# Mutating a minibinder against a Sesamum Gag-pol polyprotein

The binder covered a largely helical surface near the C-terminal end of the target, a sequence from a Sesamum Gag-pol polyprotein. Aliphatic side chains filled the middle of this surface, with acidic residues at its margins and a loop along one side.

Target: METNKFNGTNYHDWLRNLRILLDFKNQGYVLDKPLPETLPEGSSPEEHLTFEKWHEDNCKVRSIILASMTNEIQKQYDRLEDVPSIMLRMKDVYVVPDRHIRYAATKVFFETKMAEGSSVQIHGVKMLSLVEKLEDLKVGLNNDTYIDVILQSLPILRPIYC

Starting binder: DDDDEEEREKLVKKLLSILKRAFKETGASKNVQEAMMKSFIRKLKKPPLSPKGLIKIIIEFAAAYEKLLKAKEAKEAAKAQ

Predicted starting complex, target first:
Amino acid sequence: METNKFNGTNYHDWLRNLRILLDFKNQGYVLDKPLPETLPEGSSPEEHLTFEKWHEDNCKVRSIILASMTNEIQKQYDRLEDVPSIMLRMKDVYVVPDRHIRYAATKVFFETKMAEGSSVQIHGVKMLSLVEKLEDLKVGLNNDTYIDVILQSLPILRPIYC
Amino acid sequence: DDDDEEEREKLVKKLLSILKRAFKETGASKNVQEAMMKSFIRKLKKPPLSPKGLIKIIIEFAAAYEKLLKAKEAKEAAKAQ
Repeated sequence: METNKFNGTNYHDWLRNLRILLDFKNQGYVLDKPLPETLPEGSSPEEHLTFEKWHEDNCKVRSIILASMTNEIQKQYDRLEDVPSIMLRMKDVYVVPDRHIRYAATKVFFETKMAEGSSVQIHGVKMLSLVEKLEDLKVGLNNDTYIDVILQSLPILRPIYC
Repeated sequence: DDDDEEEREKLVKKLLSILKRAFKETGASKNVQEAMMKSFIRKLKKPPLSPKGLIKIIIEFAAAYEKLLKAKEAKEAAKAQ
């Protein structure tokens, strides 16, 4: 079995390979569903077996996940017993910042208006800088959107644009 | 490349409509309006129309429009004295 160690920079590739492995083992559901802590009163024998299998699968998947990490990263997660909690913590550390950065840059672009006392040229430089940032982040806005936002950011043009 | 050309033509038509209305509002002479329109039509027809190039053209237009509006307002203020 080829090693796919998570090293902090390869979350998406690591997760893809992990899902392939777990799906082959019929254990992929453990990544996505909260681990049940208790069975409802009056549960059937079949529900008891499913509950026990779920907890057994969680233990095995947890071991697979931890073993697939570098030793330094493994220590950050070895106190978490349920796989969904491990996955949530990893997403908070390694995934959410990239989406937040794109969202924040997009929000600034849409909300930026020409400052009182500024000039069109100064404002233009600012808007070009914001567009360059959106292009670098690969947000994917089209030219029609760029036109609309730039025109609405200029008070003297906003009434004519509509 | 057909879809790109159609999208480009749609963008140019939208911008030229806005430019035409804006220059009318300035009160500039017909000769000035025609010269400005001819200049911006030429710029908008040059390929490729990158996002940065498009924005530079829009800002240049907005600066020209602002200058013409300020000149109109200055003339009107001078007459009021």

All structures and outcomes here were computed, and none was confirmed by experiment.

The 81-residue binder met the target through its first and third helices; residues numbered above 100 below belong to the target. Each mutant was made from the working design, the best so far, and compared with it.

## I55V and A63L

Applied to the starting binder, I55V and A63L were predicted to benefit binding. Both lay in helix 3. The smaller valine kept the isoleucine's contacts with target L128, V131 and I150 and added M127, while L63 reached beyond V120 to Q121. Together they may have seated the helix more closely. Both were carried forward.

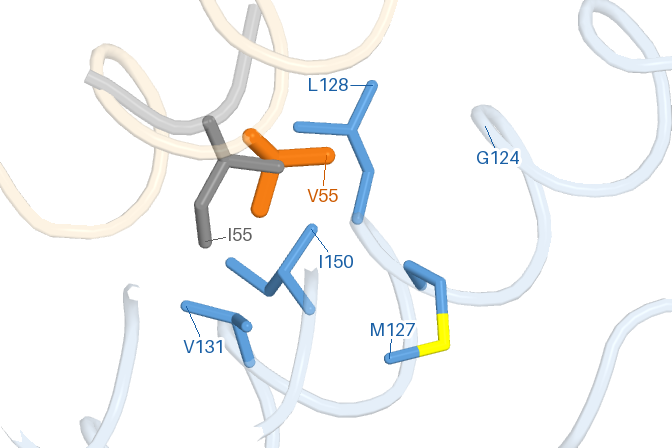
I55V near target M127, L128, V131 and I150, with the old side chain gray, the new one orange and target residues blue. In every panel, a dashed line is a polar contact in that particular model; the text goes by what most predictions agree on, which may be fewer bonds.

## K14R and A22M

For the K14R and A22M mutant, the result was a predicted gain in binding. In helix 1, R14 preserved the lysine's salt bridges to target D144 and D148, adding a hydrogen bond to the D144 backbone and packing against I147. M22 rested on I160, which alanine had only grazed. Either longer side chain could have helped, and both entered the working design.

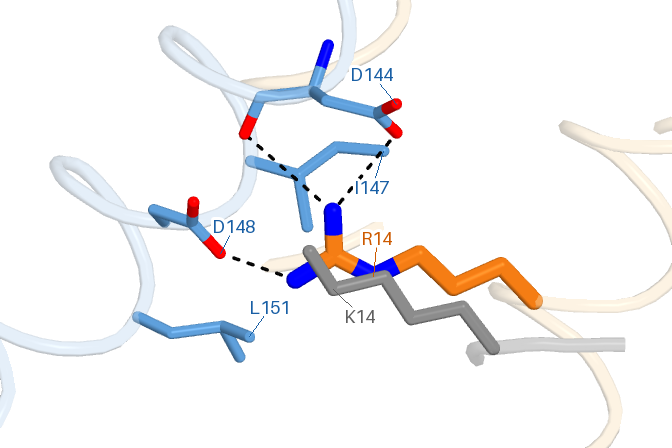
K14R beside target D144, I147 and D148.

## K30P and E34K

Modelling K30P with E34K left binding essentially unaltered. Neither helix 2 position made lasting contact with the target before or after mutation, which probably explained the indifference. The working design stayed as it was.

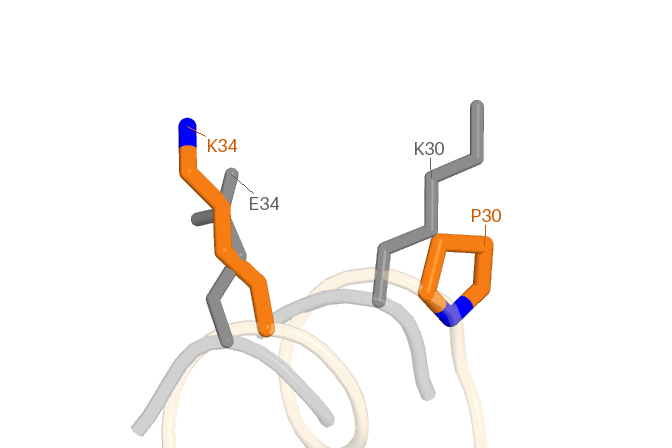
K30P and E34K, with no target residue close enough to be drawn.

## L11S and I59R

L11S and I59R were predicted to be severely detrimental to binding. L11 in helix 1 had lain against target N143 and I147, and I59 in helix 3 against V120, G124 and L154. The mutant could not be placed reliably on the target, so its contacts were unknown. Losing hydrophobic packing or burying a charge were plausible causes. It was discarded.

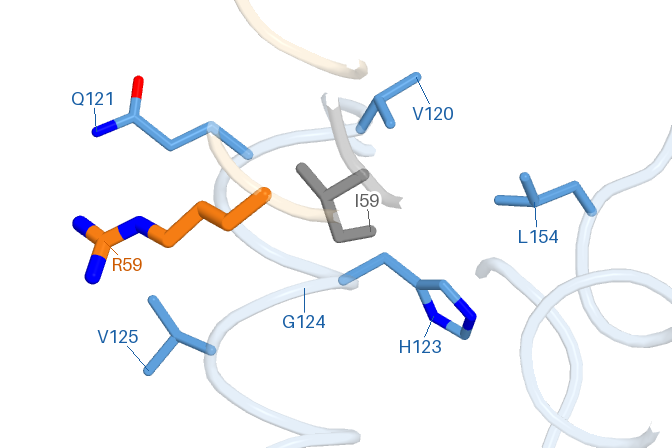
I59R near target V120, G124 and L154.

## K52W and Y65L

With K52W and Y65L, the computed result was a large loss in binding. W52 extended the lysine's contact with target L128 to E132 and E135. Farther along helix 3, however, leucine touched only L157, where tyrosine had spanned I156, L157 and I160. Reduced coverage of this loop may have contributed, and R14 also lost its backbone hydrogen bond. Neither mutation was kept.

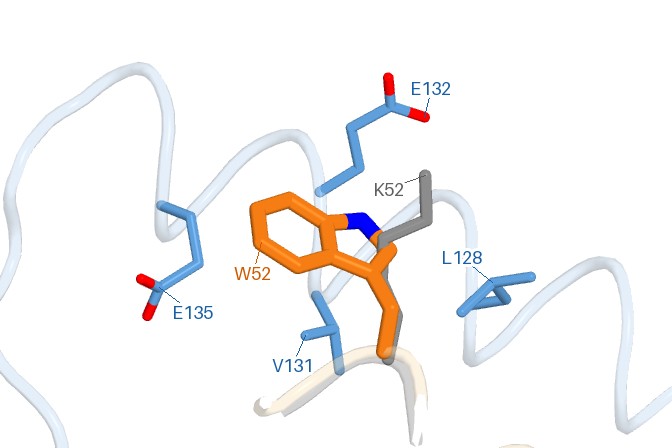
K52W beside target L128, E132 and E135.

## R21G and Y65V

The model indicated impaired binding for R21G with Y65V. Glycine gave up the packing and backbone hydrogen bond that R21 had made from helix 1 to target I160, and V65 scarcely reached I156 and L157. Both mutations thus withdrew side chains from the same loop, and both were rejected.

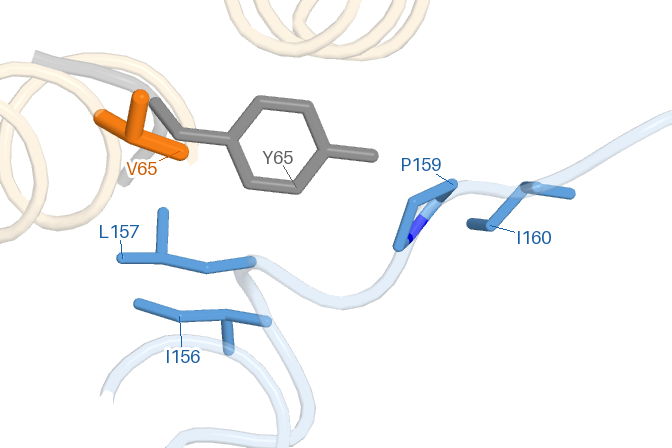
Y65V near target I156, L157 and I160.

## K10R and G27N

K10R and G27N were predicted to favor binding. K10 in helix 1 had lacked a stable partner, whereas R10 formed a salt bridge with target D144. Loop position 27 stayed clear of the target. The new charge pair was the likelier explanation, although the mutations were not tested separately. Both joined the working design.

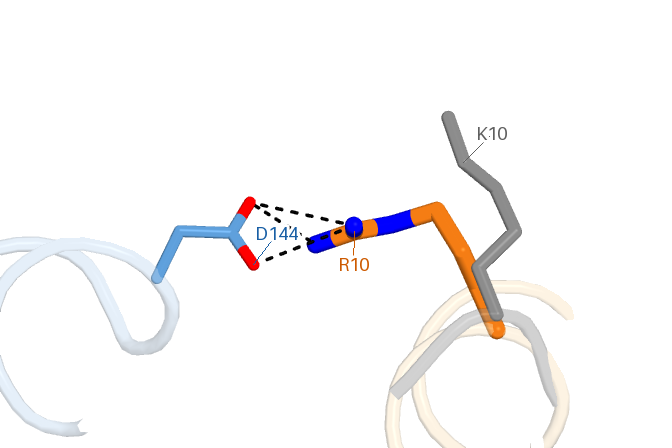
K10R beside target D144.

## R21M and L54Y

For R21M with L54Y, predicted binding fell below that of the working design. Methionine still touched target I160 but could not replace the arginine's hydrogen bonds to the P159 and I160 backbone. In helix 3, Y54 retained the leucine's contact with N143 but lost I147. Either loss could have mattered, and the mutant was set aside.

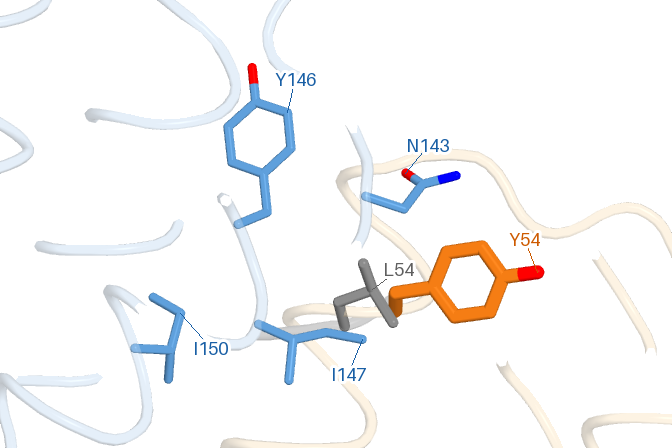
L54Y near target N143 and I147.

## L63I and L69F

Modelled binding was weaker with L63I and L69F. In helix 3, I63 kept target V120 and added Q121, while F69 met I156 as leucine had. These contacts did not explain the decline, though elsewhere R14 lost its backbone hydrogen bond and V55 lost M127. Neither mutation was retained.

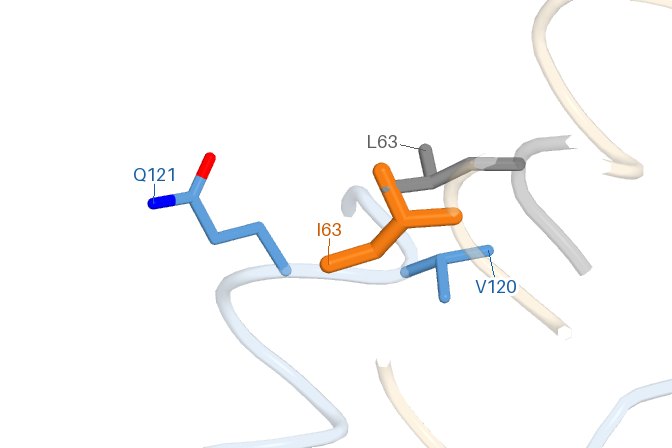
L63I beside target V120 and Q121.

## R21F and I58V

R21F and I58V were expected to be detrimental to binding. F21 lay against target P159 and I160, but its ring could not donate the arginine's hydrogen bonds. In helix 3, V58 reached only I150, where isoleucine had also covered I147 and L151. Polar and hydrophobic contacts were lost together, and the pair was dropped.

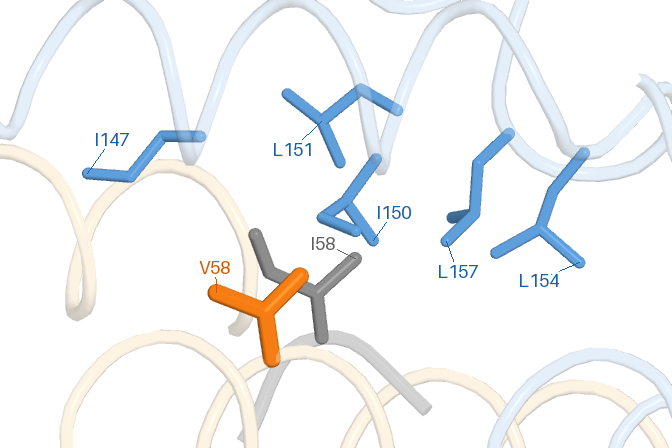
I58V near target I147, I150 and L151.

## I58Y and L69F

The I58Y and L69F mutant was roughly level with the working design in predicted binding. Y58 held target I147 and L151 but lost I150, and F69 no longer rested on I156. Position 58 therefore seemed able to accommodate a ring, at least in this combination. The working design was unchanged.

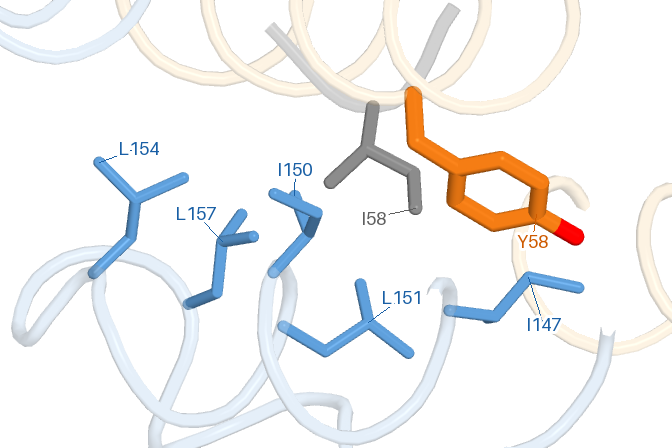
I58Y near target I147, I150 and L151.

## K56W and I59F

The model gave poorer binding for K56W with I59F. In helix 3, tryptophan lost the lysine's contact with target L128. F59 kept V120 and G124 but exchanged L154 for Q121, suggesting that the ring fitted this site less well than isoleucine. Both mutations were rejected.

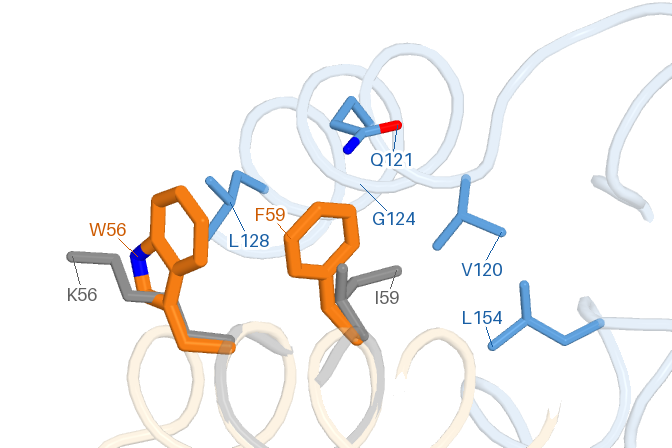
I59F and K56W near target V120, Q121, G124, L128 and L154.

## I18V and R21G

I18V and R21G were predicted to harm binding greatly. In helix 1, V18 maintained the isoleucine's contact with target L151, but G21 only brushed I160 and lost the hydrogen bonds to the loop. Glycine also tends to destabilize helices, so it was a likely contributor, though the valine's share was unknown. The mutant was discarded.

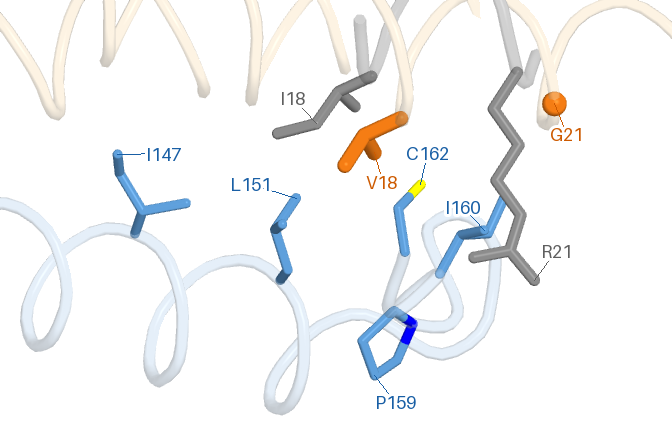
R21G and I18V near target L151, P159 and I160.

## E25K and Y65F

For E25K with Y65F, the outcome was a steep loss in computed binding. K25 in helix 1 still touched target I160, and F65 still spanned I156, L157 and I160, leaving the size of the effect unexplained. Reversing a charge near binder R21, which lost its hydrogen bond to P159, might have mattered, as might removing the hydroxyl. Neither mutation was kept.

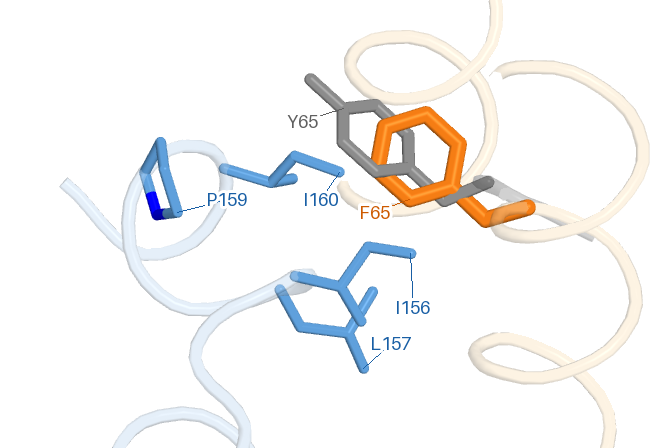
Y65F beside target I156, L157 and I160.

## A62Y and L69I

Modelling A62Y with L69I gave reduced binding. In helix 3, Y62 added target I156 to the alanine's contacts with V120, L154 and L157. Yet I69 lost I156, and binder Y65 lost L157 and I160, suggesting that the new ring crowded its neighbors. The pair was dropped.

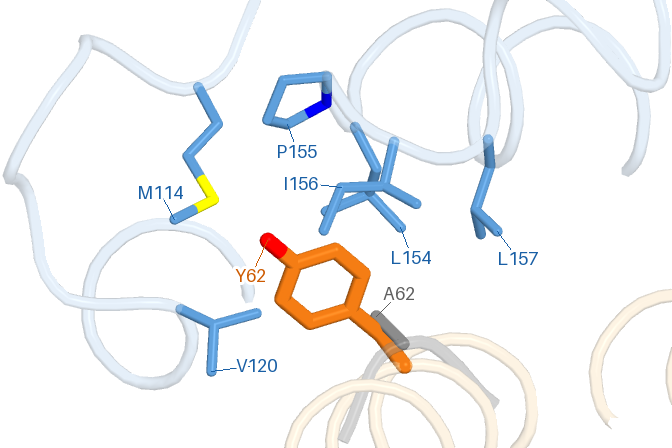
A62Y among target V120, L154, I156 and L157.

## I18K and A62L

I18K and A62L were predicted to weaken binding. K18 left target L151 for Y161, where it packed and made a backbone hydrogen bond. L62 kept L154 and gained L151 but lost V120 and L157. Binder R14 and R21 each lost a hydrogen bond, consistent with a shifted fit. The working design stood.

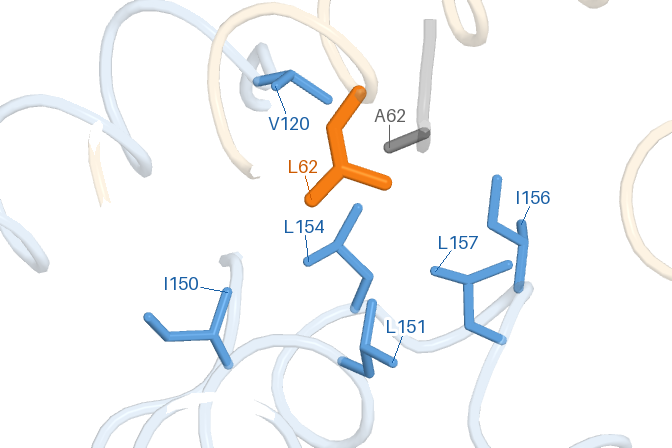
A62L near target V120, L151, L154 and L157.

## The final design

The best design combined I55V, A63L, K14R, A22M, K10R and G27N. Its interface was modelled with confidence, and its predicted binding was far better than that of the starting binder.

Final binder: DDDDEEERERLVKRLLSILKRMFKETNASKNVQEAMMKSFIRKLKKPPLSPKGLVKIIIEFALAYEKLLKAKEAKEAAKAQ

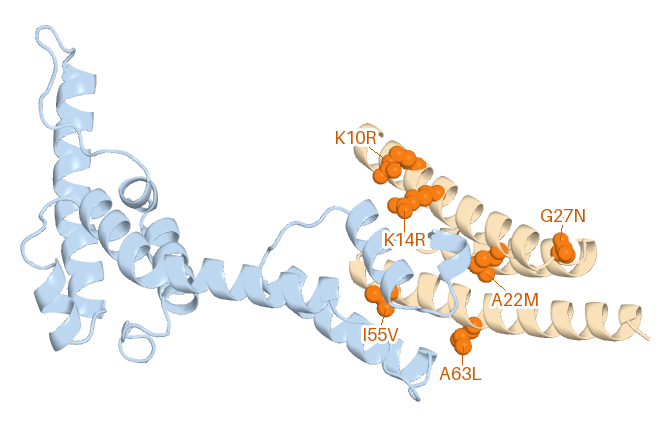
The final complex, with the target pale blue, the binder pale orange and side chains that differ from the start as orange spheres.

## What the target wants

Because mutations came in pairs, preferences at single positions remained inferences. The predictions favored an aliphatic core, with binder L54, V55, I58, I59 and L63 covering the target's helices, supported by L11, L15 and I18. Alanine appeared to suit position 62, while position 58 tolerated tyrosine.

At the margins, they favored arginines at 10 and 14 facing the acidic patch of target D144 and D148. Along the target's loop, they favored R21 hydrogen-bonding to the P159 and I160 backbone, with M22 and Y65 supplying packing. Every mutant that replaced R21 or Y65 was predicted to bind less well.

The predictions argued against those replacements, against enlarging position 62, and against charged or bulky residues at 59 and polar ones at 11 or 18. Extra contacts from a larger side chain were no guarantee of better predicted binding.